# Substitutions in an antibody Fv against a Streptomyces peptidoglycan-binding domain-containing protein

Target sequence: TPTPTPPAADPDGPGTLREGATGPEVTELQERLLRIPDVYRDGSTSGRYDPALTAAVARFQLWYGIRGDETGVYGNDTRLALESRTAPVVD

Starting Fv, heavy chain (HC) and light chain (LC): VH: QVQLQQWGAGLLKPSETLSLTCGVYGESVSGNHWSWVRQPPGKRLEWIGEINQYGHTIYHPSLKSRVTISLDMSKNQFSLNLTSVTAADTAVYFCARSRWPGIEGSGPWGQGTLVTVSS VL: DIQMTQSPSFVSASVGDRVTITCRASQGIAKFVAWYQQKPGKAPKLVIYAGSKLQSGVPSRFSGSGSGTEFTLTISSLQPEDFATYYCQHLGIYTSFGQGTKLEIK

Computed backbone of the complex, before any changes:
């Protein structure tokens, strides 16, 4: 039997989300972006990483100076910046 | 190496408009966010707002109706206008750089301008 | 919005002492806290960011720790130049500062 293959390296790091992704992590991304002024106007919490979400992520990256991730891709640097600005709600 | 120097009138009467300018030296304003923070005498620092190179602003909700932050790319400066001042606006006002806002904190800062609103 | 509460408000200490200042956030903010030192008549100076990362040029006797809602700034051996007021700041949107801790020489 072949040697177990480690998970494919994500070029932007573990937990990266990009266009085509679905699920609760995408919903969380959408909810956080809606809290940032003017980045994701009329956006949704669909749980689908669609082209509108790609554009919103790119806009967040550009406006907030995030340079460590591919444009429009929610990688480690973008996640850190967004999470720091939208600290978890614990109510 | 990056330095911020600020200027503007320090003595105002009620209802006037506070106007301060921050000059940025050693770096272009186009690469960062730029913020204003104030400190009333003997009290904590209060964030006022920020602006980026694309003119996008975020203001503290309590001040949003009176505050304007502007960027002048040609002069490498950014400015603060606060309308309809009252004695409650008396404070030392600071400009600051926020390279990665939300991550790196703010710095360097301008030297501060004491603004006094008298009756 | 998130409130930052510092304790103690005032510390009287001697050169060589170890001092710990605490900052509590009203909601969880992970590690997204900065600490500043401010001397009278001067602008604040960034000391610690992202909870524990030391700003360039800041002496290693300063350290930060904590996550979630409780954060500390520690000075392991006070020097004369460390007497100042210290502020924490949450780094989220509509950021805010703690009320400050004044550190004075005993």
């Amino acid at each position: 039997t072949p040697t177990p293959t480690p998970p494919a390296a994500d070029p932007d790091g573990p937990g990266t989300l990009r266009e085509g992704a679905t699920g609760p992590e995408v919903t969380e991304l959408q909810e956080r972006l809606l809290r940032i002024p003017d980045v994701y106007r009329d956006g949704s919490t669909s749980g689908r990483y669609d082209p509108a979400l790609t554009a919103a992520v790119a806009r967040f990256q550009l406006w907030y100076g995030i340079r460590g991730d591919e444009t429009g891709v929610y990688g480690n640097d973008t996640r850190l910046a967004l999470e720091s600005r939208t600290a978890p709600v614990v109510d | 190496q990056v330095q911020l120097q600020q200027w503007g009138a320090g003595l105002l009467k009620p209802s006037e408009t506070l106007s301060l300018t921050c000059g940025v030296y050693g770096e272009s304003v186009s690469g960062n966010h730029w913020s204003w923070v104030r400190q009333p005498p003997g009290k904590r620092l209060e964030w006022i707002g920020e602006i980026n190179q694309y003119g996008h602003t975020i203001y503290h909700p309590s001040l949003k109706s009176r505050v304007t932050i502007s960027l002048d790319m040609s002069k490498n400066q950014f400015s603060l206008n606060l309308t309809s001042v009252t004695a409650a606006d008396t404070a030392v006002y600071f400009c600051a750089r926020s390279r990665w806002p939300g991550i790196e904190g703010s710095g360097p800062w301008g030297q501060g301008t004491l603004v006094t609103v008298s009756s | 919005d998130i409130q930052m509460t510092q304790s103690p408000s005032f510390v009287s200490a001697s050169v060589g002492d170890r001092v710990t200042i605490t900052c509590r956030a009203s909601q969880g903010i992970a590690k997204f806290v900065a600490w500043y030192q401010q001397k009278p008549g001067k602008a604040p100076k960034l000391v610690i960011y992202a909870g524990s990362k030391l700003q360039s040029g800041v002496p290693s006797r300063f350290s930060g720790s904590g996550s979630g809602t409780e954060f500390t700034l520690t000075i392991s051996s006070l020097q004369p130049e460390d007497f100042a007021t210290y502020y924490c700041q949450h780094l989220g949107i509509y950021t805010s500062f703690g009320q400050g801790t004044k550190l004075e020489i005993k």

The target site comprises helix residues F60, L62–Y64 and E83–R85, and loop residues I36–V39, G65 and T86–P88. Numbering is sequential along each chain, and residues without HC or LC are the target's. Every structure and effect here is computed, with no experimental confirmation.

Each variant is built on and compared with the reference, the best design so far. Initially this is the starting Fv, which has no reliable modelled placement on the target.

## 1. LC position 91

Q: LC L91, in CDR-L3, has no assignable contacts. What does L to Y at position 91 do?

A: It is predicted to destabilize the complex. Placement stays uncertain, so contacts cannot explain the aromatic ring's cost.

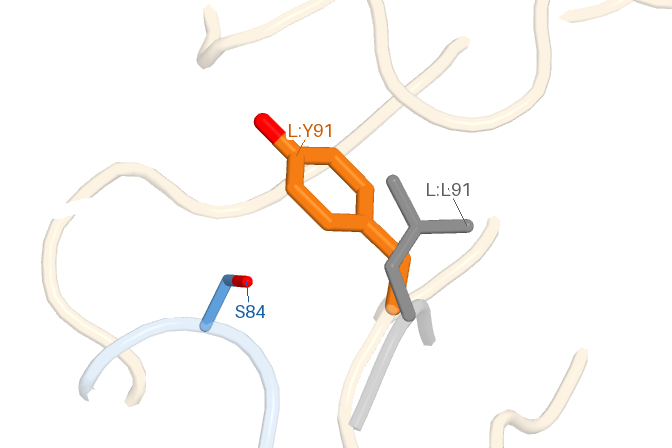
LC L to Y at position 91 near S84, with the old side chain gray, the new orange and target residues blue. The close-ups each come from a single predicted structure, whose polar contacts are dashed; only those that persist from model to model count as bonds in the text.

## 2. HC positions 50 and 102

Q: HC E50 (CDR-H2) and HC G102 (CDR-H3) have no known partners. How do E to Y at position 50 and G to Q at position 102 fare?

A: The pair is predicted to destabilize the complex. It removes a charge and a flexible glycine, but the unresolved placement implicates neither in particular.

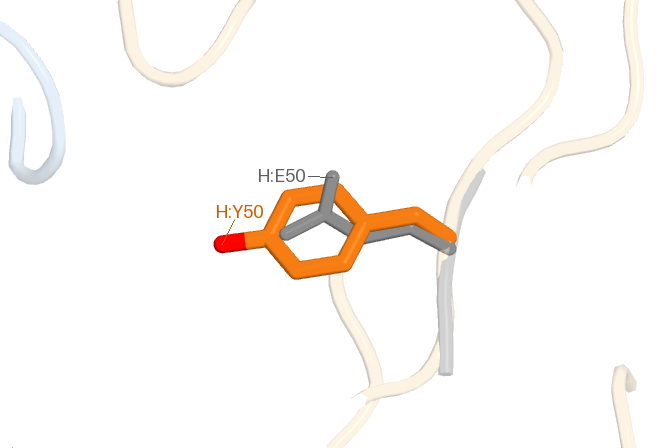
HC E to Y at position 50, with no target residue close enough to draw.

## 3. HC positions 50 and 102

Q: From the same unplaced residues, what about HC E to K at position 50 with G to L at position 102?

A: Destabilization is predicted. No dependable pose emerges, and the charge reversal cannot be separated from the added leucine.

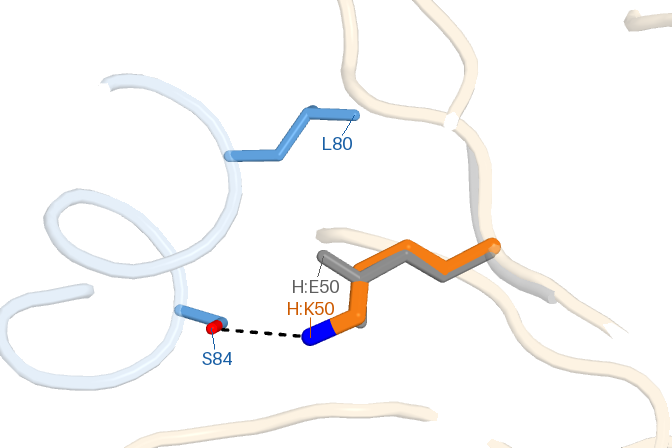
HC E to K at position 50, with L80 and S84.

## 4. LC positions 92 and 94

Q: LC G92 and LC Y94, in CDR-L3, lack defined contacts. What follows from G to E at position 92 and Y to Q at position 94?

A: These polar substitutions are predicted to destabilize the complex. The Fv still finds no clear position, leaving the cause open.

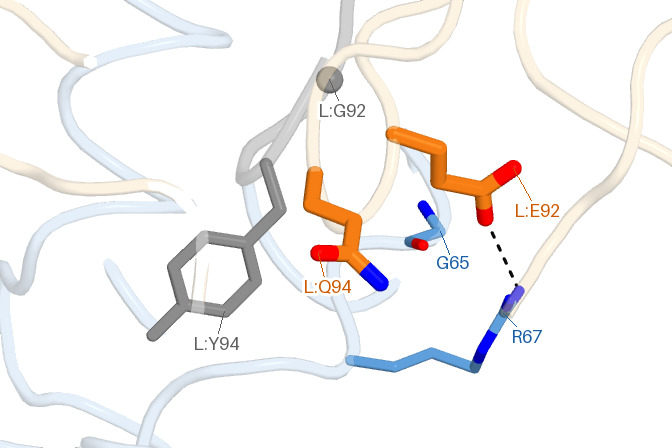
LC G to E at position 92 and Y to Q at position 94, with G65 and R67.

## 5. HC position 50

Q: HC E50 has no established partner. What does E to M at position 50 do alone?

A: A less stable complex is predicted, again without trustworthy contacts. Every variant lacking this glutamate has fared worse, suggesting that its negative charge is useful.

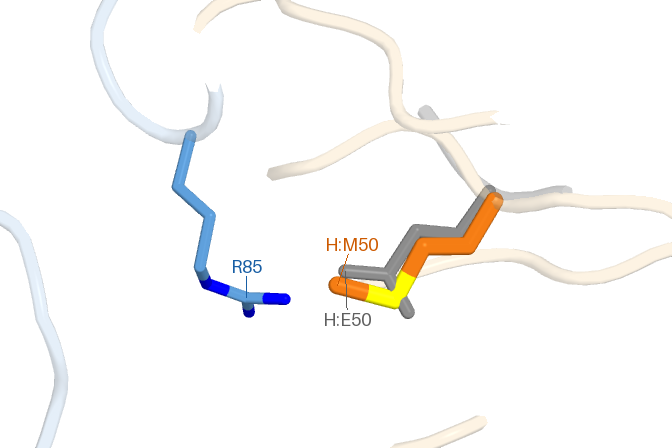
HC E to M at position 50, with R85.

## 6. LC positions 29 and 94

Q: Neither LC I29 (CDR-L1) nor LC Y94 has identifiable contacts. What about I to N at position 29 with Y to D at position 94?

A: Together they are predicted to destabilize the complex, and placement remains unclear. Both variants replacing LC Y94 fare worse, but neither isolates it.

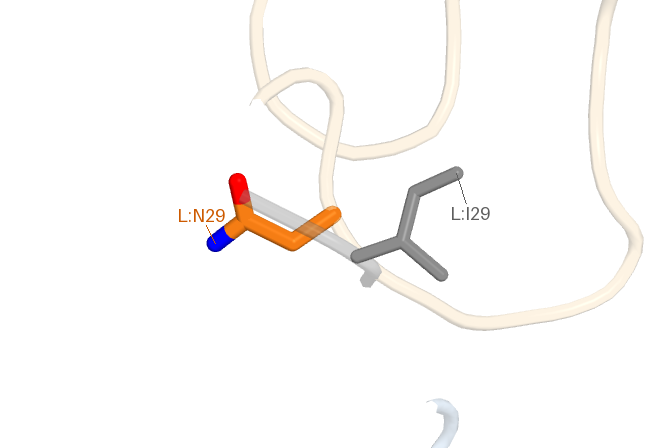
LC I to N at position 29, with no target residue close enough to draw.

## 7. HC position 52 and LC position 92

Q: HC N52 (CDR-H2) and LC G92 have no defined partners. What happens with HC N to Y at position 52 and LC G to Y at position 92?

A: The pair is predicted to stabilize the complex, and this variant becomes the reference. In a now credible pose, HC Y52 lies against W63, Y64 and G65 and hydrogen-bonds to the G65 backbone. LC Y92 covers S84, R85, T86 and A87. The broad rings probably supply packing surface that asparagine and glycine lack, though their separate contributions are unknown.

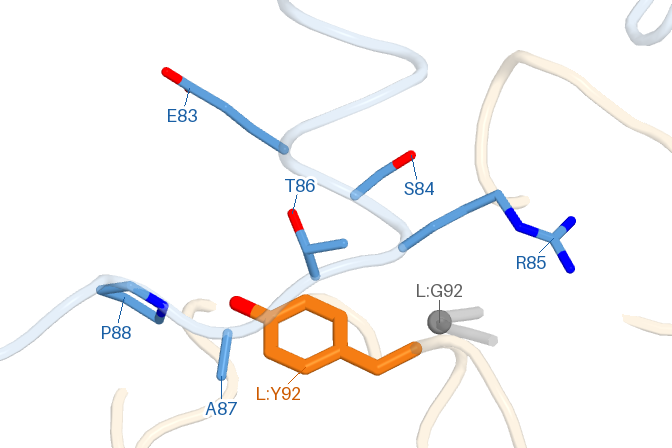
LC G to Y at position 92, with E83 through P88.

## 8. HC position 100

Q: HC W100, in CDR-H3, only grazes Y64. What does W to L at position 100 do?

A: Stabilization is predicted, making this the new reference. HC L100 makes no persistent target contact, so contacts do not explain the gain. Perhaps the smaller side chain lets neighboring loops settle more easily.

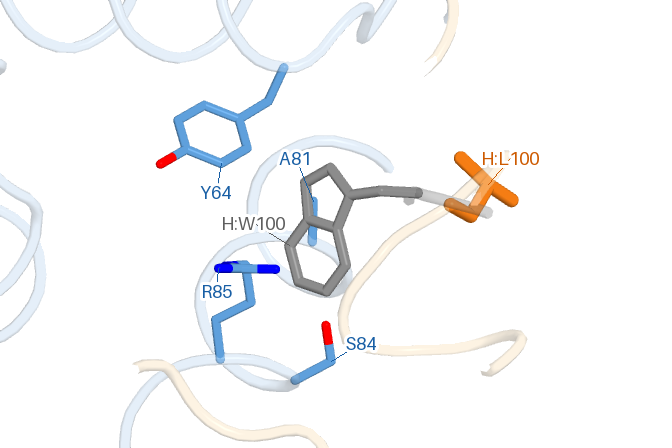
HC W to L at position 100, with Y64, A81, S84 and R85.

## 9. HC position 33

Q: HC H33, in CDR-H1, rests against Y64. How does H to M at position 33 fare?

A: Predicted stability is essentially unchanged, and the reference stays. HC M33 also rests on Y64. HC L100 gains contact with Y64 and LC F32 with E83, while HC H56 loses its packing and hydrogen bond with Y64. These changes may cancel.

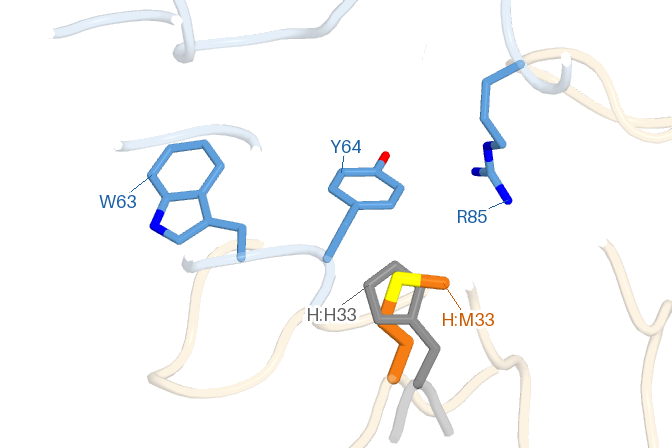
HC H to M at position 33, with W63, Y64 and R85.

## 10. LC position 91

Q: LC L91 brushes S84 and R85. What is the effect of L to N at position 91?

A: The substitution is predicted to destabilize the complex, although LC N91 brushes the same residues. Hydrogen bonds form from the HC G31 backbone to R67 and from HC R99 to the G65 backbone, and HC L100 meets A81. However, HC H56 loses its bond to Y64 and LC I93 leaves I36. Since tyrosine also fared worse here, leucine's size and shape may support the loop.

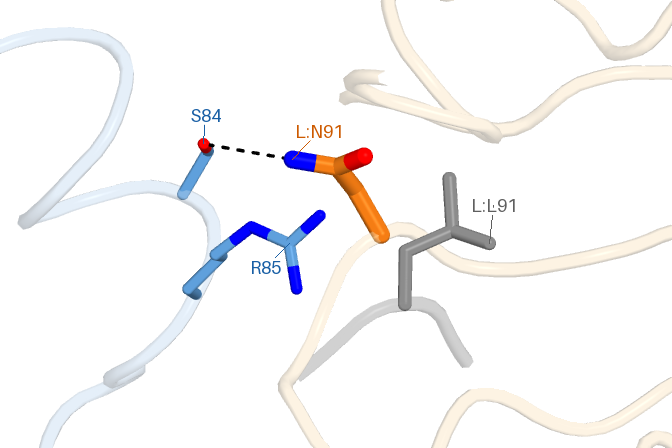
LC L to N at position 91, with S84 and R85.

## 11. HC position 52

Q: In the reference, HC Y52 contacts W63 and Y64. What does Y to W at position 52 do?

A: It is predicted to stabilize the complex greatly, and the variant becomes the reference. HC W52 keeps those partners and reaches I36 and F60. The larger indole probably fills this hydrophobic patch more completely. The LC L91 backbone also gains a hydrogen bond to R85, and LC I93 settles against R85. HC H56 releases Y64, and LC F32 releases L80.

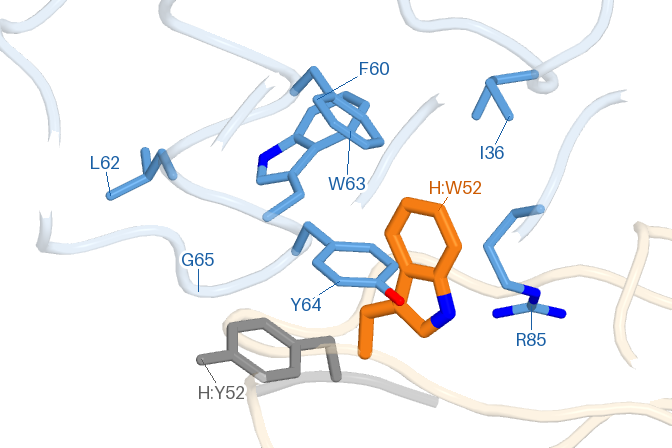
HC Y to W at position 52, with I36, F60, L62 through G65 and R85.

## 12. HC position 52 and LC position 29

Q: HC W52 touches I36, F60, W63 and Y64, while LC I29 has no lasting contact. What about HC W to Y at position 52 with LC I to N at position 29?

A: Strong destabilization is predicted. HC Y52 retains only W63, and LC N29 meets P88. Hydrogen bonds from HC H33 to the Y64 backbone and from the LC L91 backbone to R85 disappear. New contacts, including a salt bridge between LC K31 and E83, apparently cannot compensate. Given variant 11, losing the indole is the likely cause.

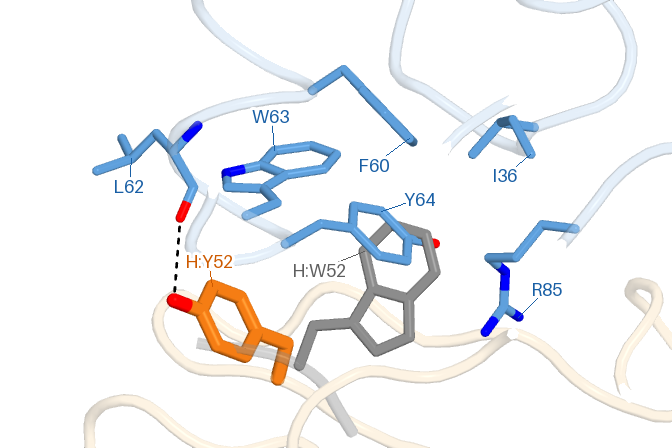
HC W to Y at position 52, with I36, F60, L62 through Y64 and R85.

## 13. LC position 91

Q: The LC L91 backbone now hydrogen-bonds to R85. What does L to N at position 91 do in this setting?

A: The complex is predicted to be destabilized. That bond survives, but the pose shifts and HC W52 loses I36 and F60. HC H33 switches its hydrogen bond from the Y64 backbone to that of W63, and HC R99 bonds to the Y64 backbone. Leucine may help hold the orientation that seats the tryptophan.

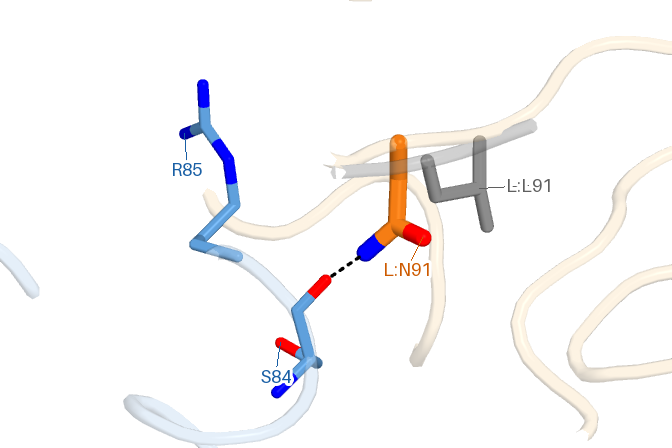
LC L to N at position 91, with S84 and R85.

## 14. LC position 29

Q: LC I29 stays mostly clear of the target. What does I to N at position 29 do alone?

A: Predicted stability hardly moves, so the reference is kept. LC N29 skims P88, and LC F32 gains contact with L80. This position appears peripheral, which further implicates HC position 52 in variant 12.

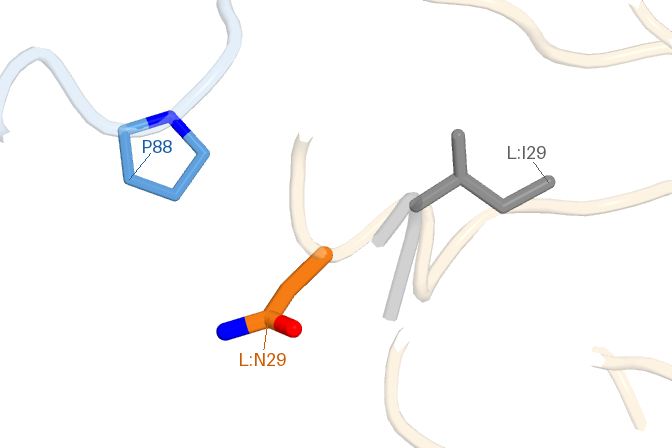
LC I to N at position 29, with P88.

## 15. HC position 103 and LC position 91

Q: HC I103, in CDR-H3, has no regular partner, and the LC L91 backbone bonds to R85. How do HC I to W at position 103 and LC L to N at position 91 fare?

A: The pair is predicted to leave stability about level, and the reference stands. HC W103 lies against L80 and S84. LC N91 keeps the R85 bond and adds one to the S84 backbone, while the HC P101 backbone bonds to Y64. Because the LC substitution alone is unfavorable, the tryptophan probably offsets its cost.

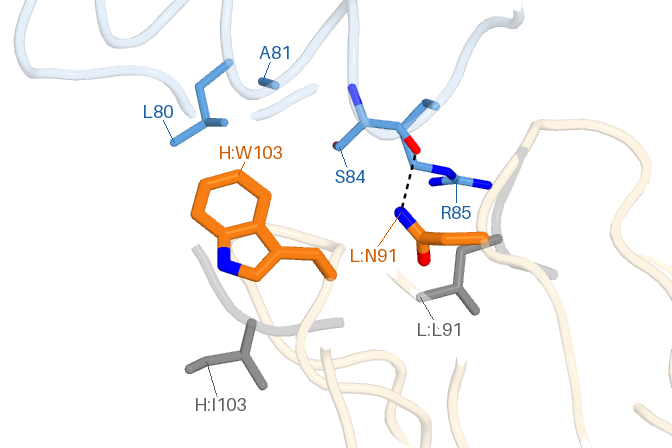
HC I to W at position 103 and LC L to N at position 91, with L80, A81, S84 and R85.

## What the predictions favor

Variant 11 is the best overall, with a confidently modelled interface and far greater predicted stability than the start. It carries HC N to W at position 52, HC W to L at position 100 and LC G to Y at position 92.

Final sequence: VH: QVQLQQWGAGLLKPSETLSLTCGVYGESVSGNHWSWVRQPPGKRLEWIGEIWQYGHTIYHPSLKSRVTISLDMSKNQFSLNLTSVTAADTAVYFCARSRLPGIEGSGPWGQGTLVTVSS VL: DIQMTQSPSFVSASVGDRVTITCRASQGIAKFVAWYQQKPGKAPKLVIYAGSKLQSGVPSRFSGSGSGTEFTLTISSLQPEDFATYYCQHLYIYTSFGQGTKLEIK

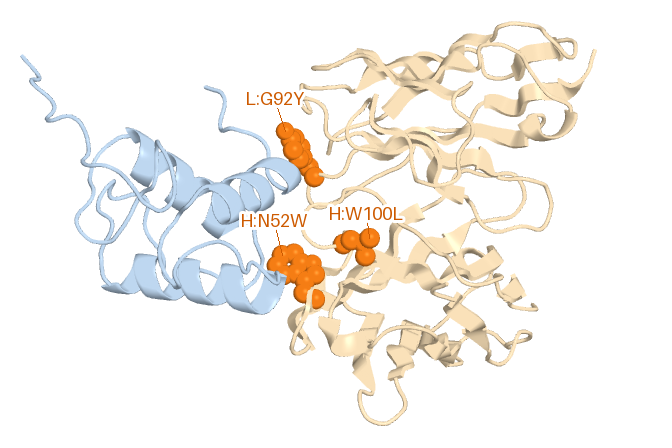
The final complex, target pale blue and binder pale orange, with side chains that differ from the start as orange spheres.

The predictions favor a large aromatic residue on each of two patches. Tryptophan at HC position 52 spans I36, F60, W63 and Y64, and tyrosine at LC position 92 covers S84 through A87, although its effect was never isolated.

Around the first patch, HC H33, Q53 and H56 hydrogen-bond to the backbones of Y64, W63 and P37, respectively, while HC Y54 rests on L62 and HC I58 on P37. At the second, LC F32 meets S84, and the LC L91 and I93 backbones bond to R85. HC E50 forms a salt bridge with R85, which argues for keeping an acidic side chain there.

Methionine at HC position 33 and asparagine at LC position 29 appear tolerated. The predictions weigh against shrinking HC W52, restoring tryptophan at HC position 100, replacing HC E50, or exchanging LC L91 for tyrosine or asparagine without a compensating change.